How does a small protein grip a surface where leucines and aromatic rings lie among charged side chains, spread over helices and long loops? It has to cover the oily patches without stranding a charge away from water or a partner. That is the problem this site on ribose-5-phosphate isomerase, from Pentapetalae, sets for our 92-residue minibinder.

The target: MSALSLRSPPSTLHRHRHHHQHHNAPTRLILRSPYFNLRTRAHKTLPIKALSATSLTQDDLKKLAADKAVEYIRSGMILGLGTGSTAAFVVDKLGALLKSGQLKDIVGIPTSKCTHDQAAALGIPLSTLDQHPKLDLAIDGADEVDPNLDLVKGRGGALLREKMVESASDKFVVVVDDSKLVSGLGGSGLAMPVEVVQFCWKYNLIRLEELFREDSCVAKLRLGDSDKPYVTDNMNYIVDLYFEKPIRDSEAAGREISALEGVVEHGLFLNMATAVLIAGKDGLAVKTK

The starting binder: SSSSSALSDEELERMYERLDKFLRENLGVSIEEVEPMYEYLMKEKGSPTKADAKEIVEANGDDDLSEEEKEAIAEQIVRIFMVLDVREKRRQ

Predicted structure:
Amino acid sequence: MSALSLRSPPSTLHRHRHHHQHHNAPTRLILRSPYFNLRTRAHKTLPIKALSATSLTQDDLKKLAADKAVEYIRSGMILGLGTGSTAAFVVDKLGALLKSGQLKDIVGIPTSKCTHDQAAALGIPLSTLDQHPKLDLAIDGADEVDPNLDLVKGRGGALLREKMVESASDKFVVVVDDSKLVSGLGGSGLAMPVEVVQFCWKYNLIRLEELFREDSCVAKLRLGDSDKPYVTDNMNYIVDLYFEKPIRDSEAAGREISALEGVVEHGLFLNMATAVLIAGKDGLAVKTK
Amino acid sequence: SSSSSALSDEELERMYERLDKFLRENLGVSIEEVEPMYEYLMKEKGSPTKADAKEIVEANGDDDLSEEEKEAIAEQIVRIFMVLDVREKRRQ
């Protein structure tokens, strides 16, 4: 197919960067760049039709973001391998890069049995925190991301191993689509998970709900198959907390949850993310602390 | 759980083709016509932005496009930028 050429990149870009303190009455003209103007072609614009039909799918966006996330990986790294659909694309891409020889000398530490099995099937060398207690990088998704780049995680059931692996990592890169952005943690209307021991789980559920009574928190035991409790890789249960409004003080909430006997870990991942890659309406944005 | 594959060259090309069709139908230009501008923006700014996408829509779109339509087209151009970024890096 023959393409019409964008033949004339502008020779100059007329942007008036002004030193107001140094000039008497400067003219501030921001001229439209000629390199955006394609109207010299003879072709007419077409009416907008079926806009959603040509959009990339959510999975397409996750794959593009995952492809960008692997740019953080260097040969020789010890990597934390996240859990969930977005993380799975990163692990798949890692496997391909190892097979092609573009990356080498990678050791992965998985955050779940599911991720372990995926990585093993791809031939990614695996280790444990017992053997490698410090990692160079972890890459994972998140369920919520707030303006401080604090996270909710654990809706996939892997929060304990995720937090352990990601806390052991020098850098933690998070990959999300823009549907995960919230104004404050707990504000999506979806679960903030808490992993609890099986022993007297109902007692712990009631205590968690009471802890946030002033926030109208509703606590529910996560169910798996056949209406039986969901069981984590660590043989624990999950109590999901639902808030009507964002949690006012996430640091305090995390401390109070952790203080309850029988709570193993919770889904507030605070002050952990090094960078968040957001694939969305504004393109691929990278936010850092 | 079902396995998912890494973004293949074939998938990337299908994304490119869908976005190219969209661009031709809604702005009357191809991605090939946008690529030199994308390359220029990468060199000058390091990364094209949604504002750049909006300028392309304003410069090339039908005069009677609504603001909602302009925004939707700009969002697809941003996706084109993402696809071009991946494509370029695989060529290096």

No experiment stands behind what follows; the structures and binding outcomes are all computed predictions. Each trial mutates the baseline, the best design so far. Residues belong to the binder unless marked as the target's.

## Trial 1: E33D+V86M

E33 has no lasting target contact, while V86, in helix 4, rests against target L64. Would E33D+V86M be worth keeping?

Result: No, predicted binding declines sharply, and the starting design remains the baseline. No reliable bound arrangement emerges. The longer methionine may fit poorly beside target L64, though neither mutation is tested alone.

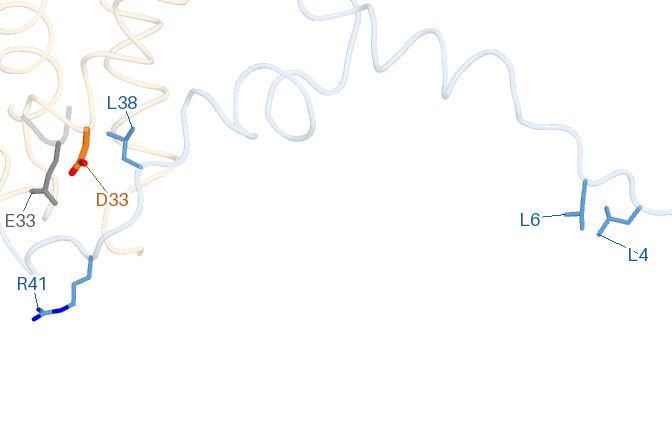
E33D, with the old side chain gray, the new one orange, and target residues including L38 and R41 blue. Each close-up shows one of several predicted models, with close polar atoms joined by dashes; only those that persist from model to model count as bonds in the text.

## Trial 2: M37L+D85E+V86L

M37 touches target Y35 and F36, D85 pairs with target K68 near target E71, and V86 meets target L64. Should M37L+D85E+V86L enhance or reduce affinity?

Result: It is expected to reduce affinity greatly, so we discard it. The binder cannot be placed with confidence. A second setback involving a larger residue at 86 suggests limited room, but the other mutations could be responsible.

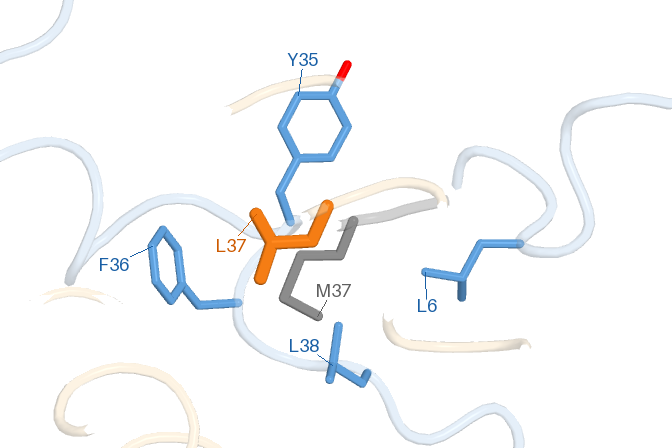
M37L with target Y35, F36 and L38.

## Trial 3: M15E+L19M+L27V

In helix 1, M15 lies against target L56, D60 and L64, L19 touches target L56, and L27 has no regular partner. What happens if we go with M15E+L19M+L27V?

Result: Modelled binding gets much weaker, and the baseline stands. With no dependable complex to inspect, we can only suspect M15E, which would put a negative charge beside two leucines and an aspartate.

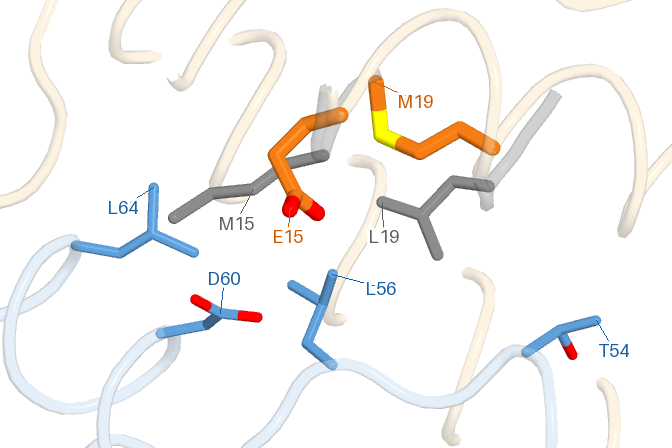
M15E and L19M overlaid on the earlier pose, with target L56, D60 and L64.

## Trial 4: V29E+V34L+N60Y

Loop residue V29 and helix 3 residue N60 touch target L38, and N60 hydrogen-bonds to the backbone of target F36 and L38. V34 makes no consistent contact. After V29E+V34L+N60Y, does the binder hold on more or less avidly?

Result: Apparently neither; predicted binding looks about the same, and we keep the baseline. E29 and Y60 only graze target R41, but the binder shifts, bringing Y40 against target L29 and S33. Gains may offset losses.

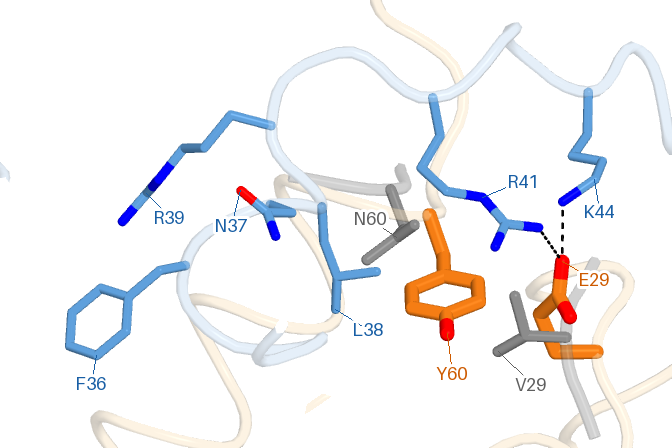
N60Y and V29E with target F36, L38 and R41.

## Trial 5: E58A

E58, in helix 3, has no steady partner on the target. Is E58A worth adopting?

Result: Not especially; computed binding barely changes, so we leave it. The binder moves, but alanine finds no partner either, suggesting that this side chain contributes little.

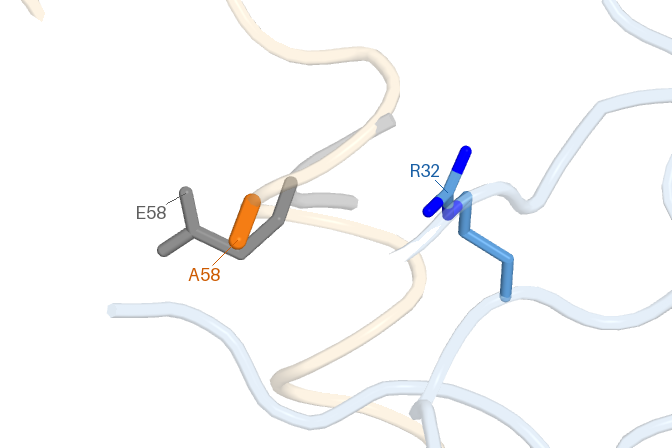
E58A with target R32.

## Trial 6: L27R+E32A+R79L

R79, in helix 4, hydrogen-bonds to target S55 and leans on target L56 and L61. L27 and E32 lack lasting contacts. Do we expect L27R+E32A+R79L to raise or lower affinity?

Result: Neither, by prediction, and the baseline stays. In a shifted pose, R27 reaches target L51 and L79 meets target T54 and L56. Nonpolar contact may compensate for the lost hydrogen bond.

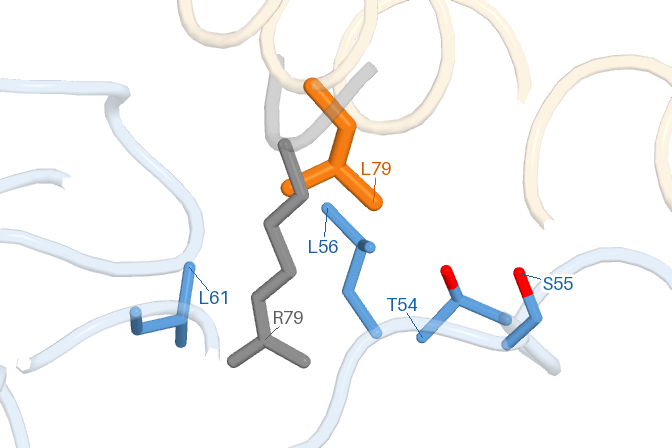
R79L with target T54, S55, L56 and L61.

## Trial 7: L27I+Q76F+M82K

In helix 4, Q76 touches target S55, and M82 nestles against target L64, G283 and L284. L27 has no stable contact. What does L27I+Q76F+M82K do to binding?

Result: Predicted binding gets far weaker, and we drop the set. No convincing pose remains. Burying lysine's charge between leucines is a plausible cause, though this trial cannot separate the mutations.

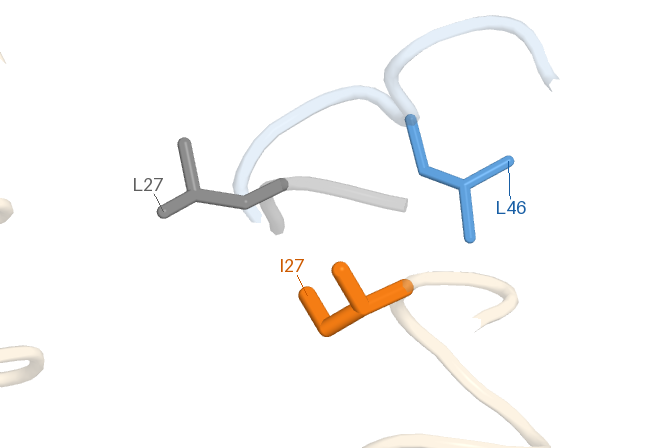
L27I overlaid on the earlier pose, with target L46.

## Trial 8: S4G+F22V

S4, in the opening loop, brushes target D92, and F22, in helix 1, rests on target L51. After S4G+F22V, does the design bind more or less avidly?

Result: More avidly, the prediction suggests, and this becomes the baseline. G4 skims target F89 and D92, V22 meets target T54 and S55, and N26 takes over the contact with target L51. Smaller residues may let the binder settle differently, but neither earns the credit alone.

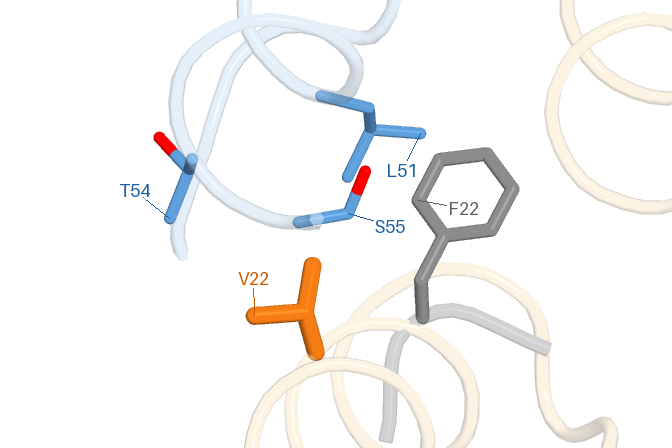
F22V with target L51, T54 and S55, the old binder overlaid on the new pose.

## Trial 9: K50R

K50, in helix 3, forms a salt bridge with target D282. If we adopt K50R, is it worth keeping?

Result: Not especially; modelled binding hardly moves, and lysine stays. Arginine preserves the bridge and hydrogen-bonds to the backbone of target K281, while N26 loses target L51. Either positive side chain seems to serve.

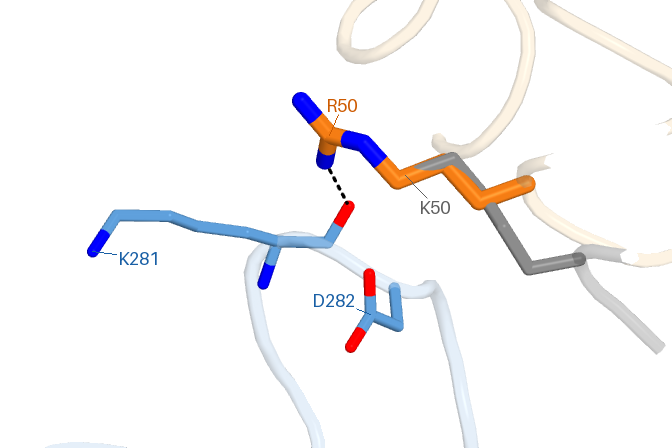
K50R with target K281 and D282.

## Trial 10: L19E+K45M+Q76R

L19 now only brushes target S55, and loop residue K45 has no regular contact. Q76 touches target L51 and hydrogen-bonds to target S52 and S55. Is L19E+K45M+Q76R likely to enhance or reduce affinity?

Result: A large reduction is expected, so the baseline holds. There is no trustworthy pose to read. New charges at 19 and 76 may be costly near the target's leucines, where they would have to shed water.

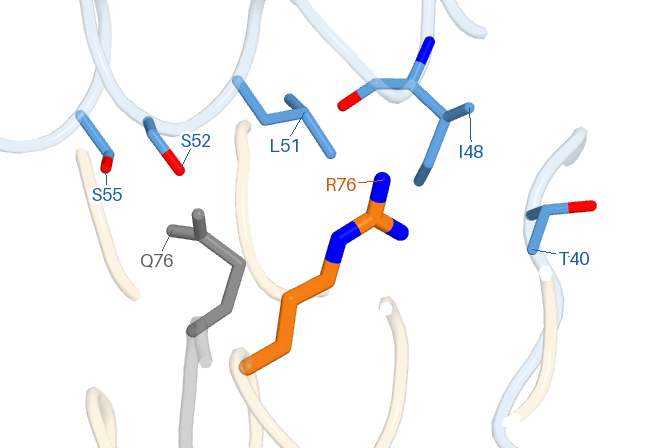
Q76R overlaid on the earlier pose, with target L51, S52 and S55.

## Trial 11: Q76F

Q76 still lies against target L51, with hydrogen bonds to target S52 and S55. What happens with Q76F alone?

Result: Predicted binding improves, and we carry Q76F forward. The ring rests on target L51 and S55, and as the binder shifts, N26 meets target P47 and E68 meets target I48. Nonpolar packing seems worth more here than glutamine's hydrogen bonds. Trial 7's loss therefore probably comes from its other mutations, although the baseline differs.

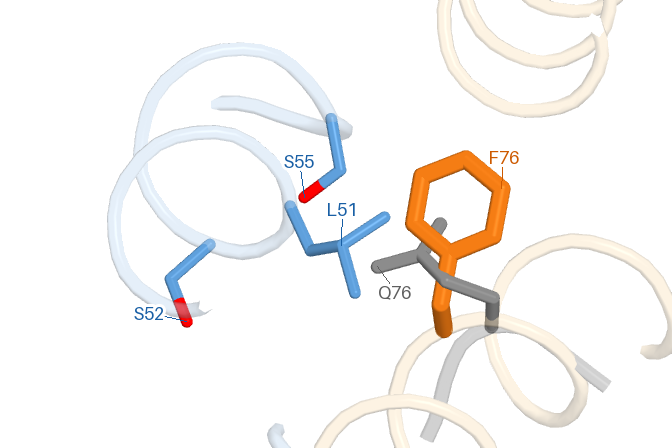
Q76F with target L51, S52 and S55.

## Trial 12: A72I+V78K

Along helix 4, A72 touches target I48 and V78 touches target G283. After A72I+V78K, is the target bound more or less avidly?

Result: Far less avidly, by prediction, so neither mutation is kept. The binder finds no well-defined placement. Isoleucine may crowd target I48, or lysine may sit badly against the loop bearing target K281.

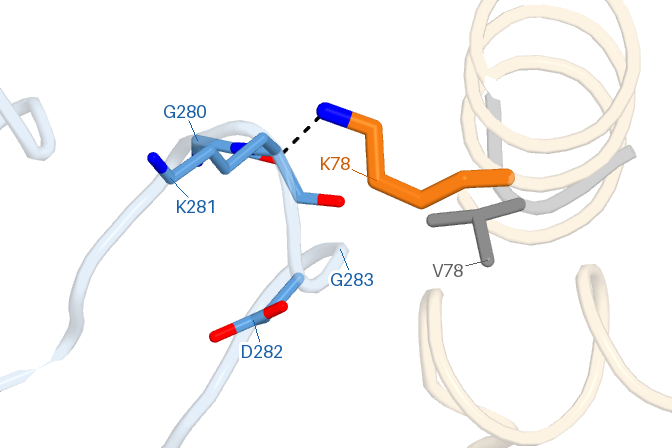
V78K with target G280, K281, D282 and G283.

## Trial 13: E33D+M37Q+R79Y

In helix 2, E33 now touches target F36, and M37 touches target L31 and F36. R79 hydrogen-bonds to target S55 and lies on target L56. Would E33D+M37Q+R79Y be worth keeping?

Result: Not especially; computed binding barely changes, and the baseline stays. D33 retains target F36, Q37 meets target I30 and F36, and Y79 spreads over target S55, L56, L61 and K281. These contacts do not explain why the broader packing brings no gain.

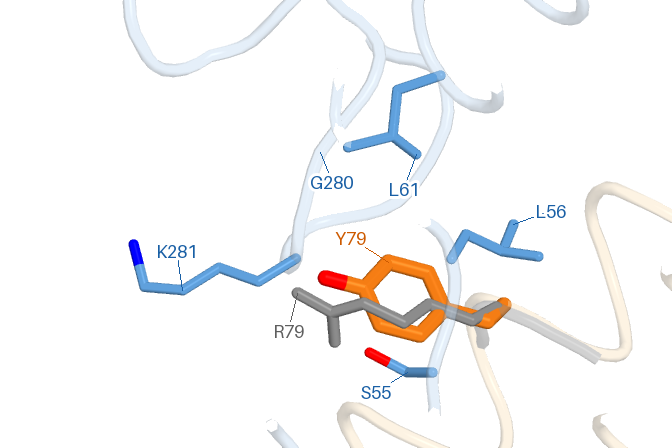
R79Y with target S55, L56, L61 and K281.

## Trial 14: E11D+N60H+R79Y

E11, in helix 1, pairs with target K63. N60 touches target F36 and hydrogen-bonds to the backbone of target L31, S33 and L38. R79 still engages target S55 and L56. Should E11D+N60H+R79Y enhance or reduce affinity?

Result: It is expected to enhance affinity greatly, giving a new baseline. D11 keeps the salt bridge. H60 fits against target L31, R32, S33, F36 and L38 while still hydrogen-bonding to that stretch of backbone, and Y79 covers target S55, L56, L61, G280 and K281.

Histidine's compact polar ring may combine packing and hydrogen bonding in a way that the larger tyrosine of trial 4 does not. Since R79Y also appears in a neutral trial, N60H is a tempting explanation, but nothing isolates it.

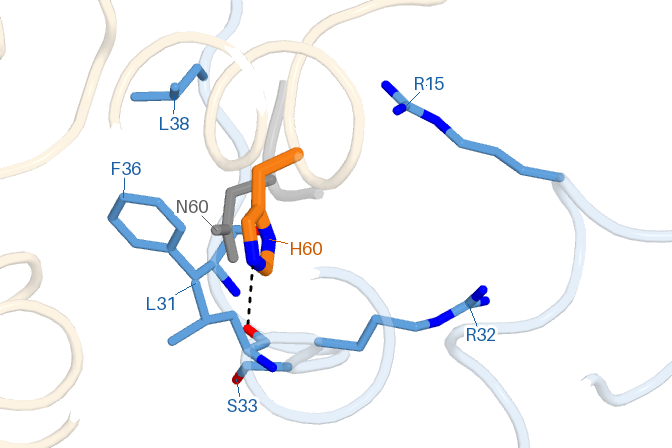
N60H with target L31, R32, S33, F36 and L38.

## What does this target want?

The best design comes from trial 14. It carries S4G+E11D+F22V+N60H+Q76F+R79Y and is predicted to bind far better than the start.

Its sequence: SSSGSALSDEDLERMYERLDKVLRENLGVSIEEVEPMYEYLMKEKGSPTKADAKEIVEAHGDDDLSEEEKEAIAEFIVYIFMVLDVREKRRQ

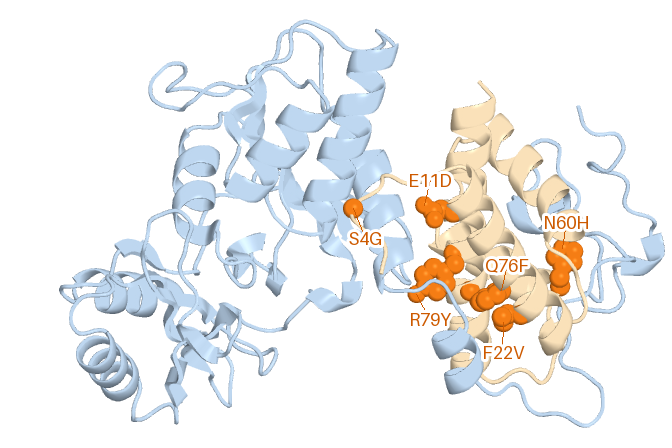
The final complex, with the target pale blue, the binder pale orange and the mutated side chains as orange spheres.

The predictions favor a largely nonpolar centre: M15 and L19 on target L56, a modest valine at 22 and an aromatic ring at 76 on target L51, and M82 against target G283 and L284. Tyrosine suits position 79, though arginine and leucine also appear workable. At 60, they favor a side chain that both packs and hydrogen-bonds along the target backbone around F36. Complementary charges surround this centre, with D11 facing target K63, R14 and R18 facing target D60, K50 facing target D282, K89 facing target E71 and R90 facing target D67.

What should we avoid? New charges at the nonpolar positions 15, 19, 78 and 82, and larger residues at 72 or 86, all accompany steep predicted losses. Each comes with other mutations, so treat them as cautions rather than proven causes.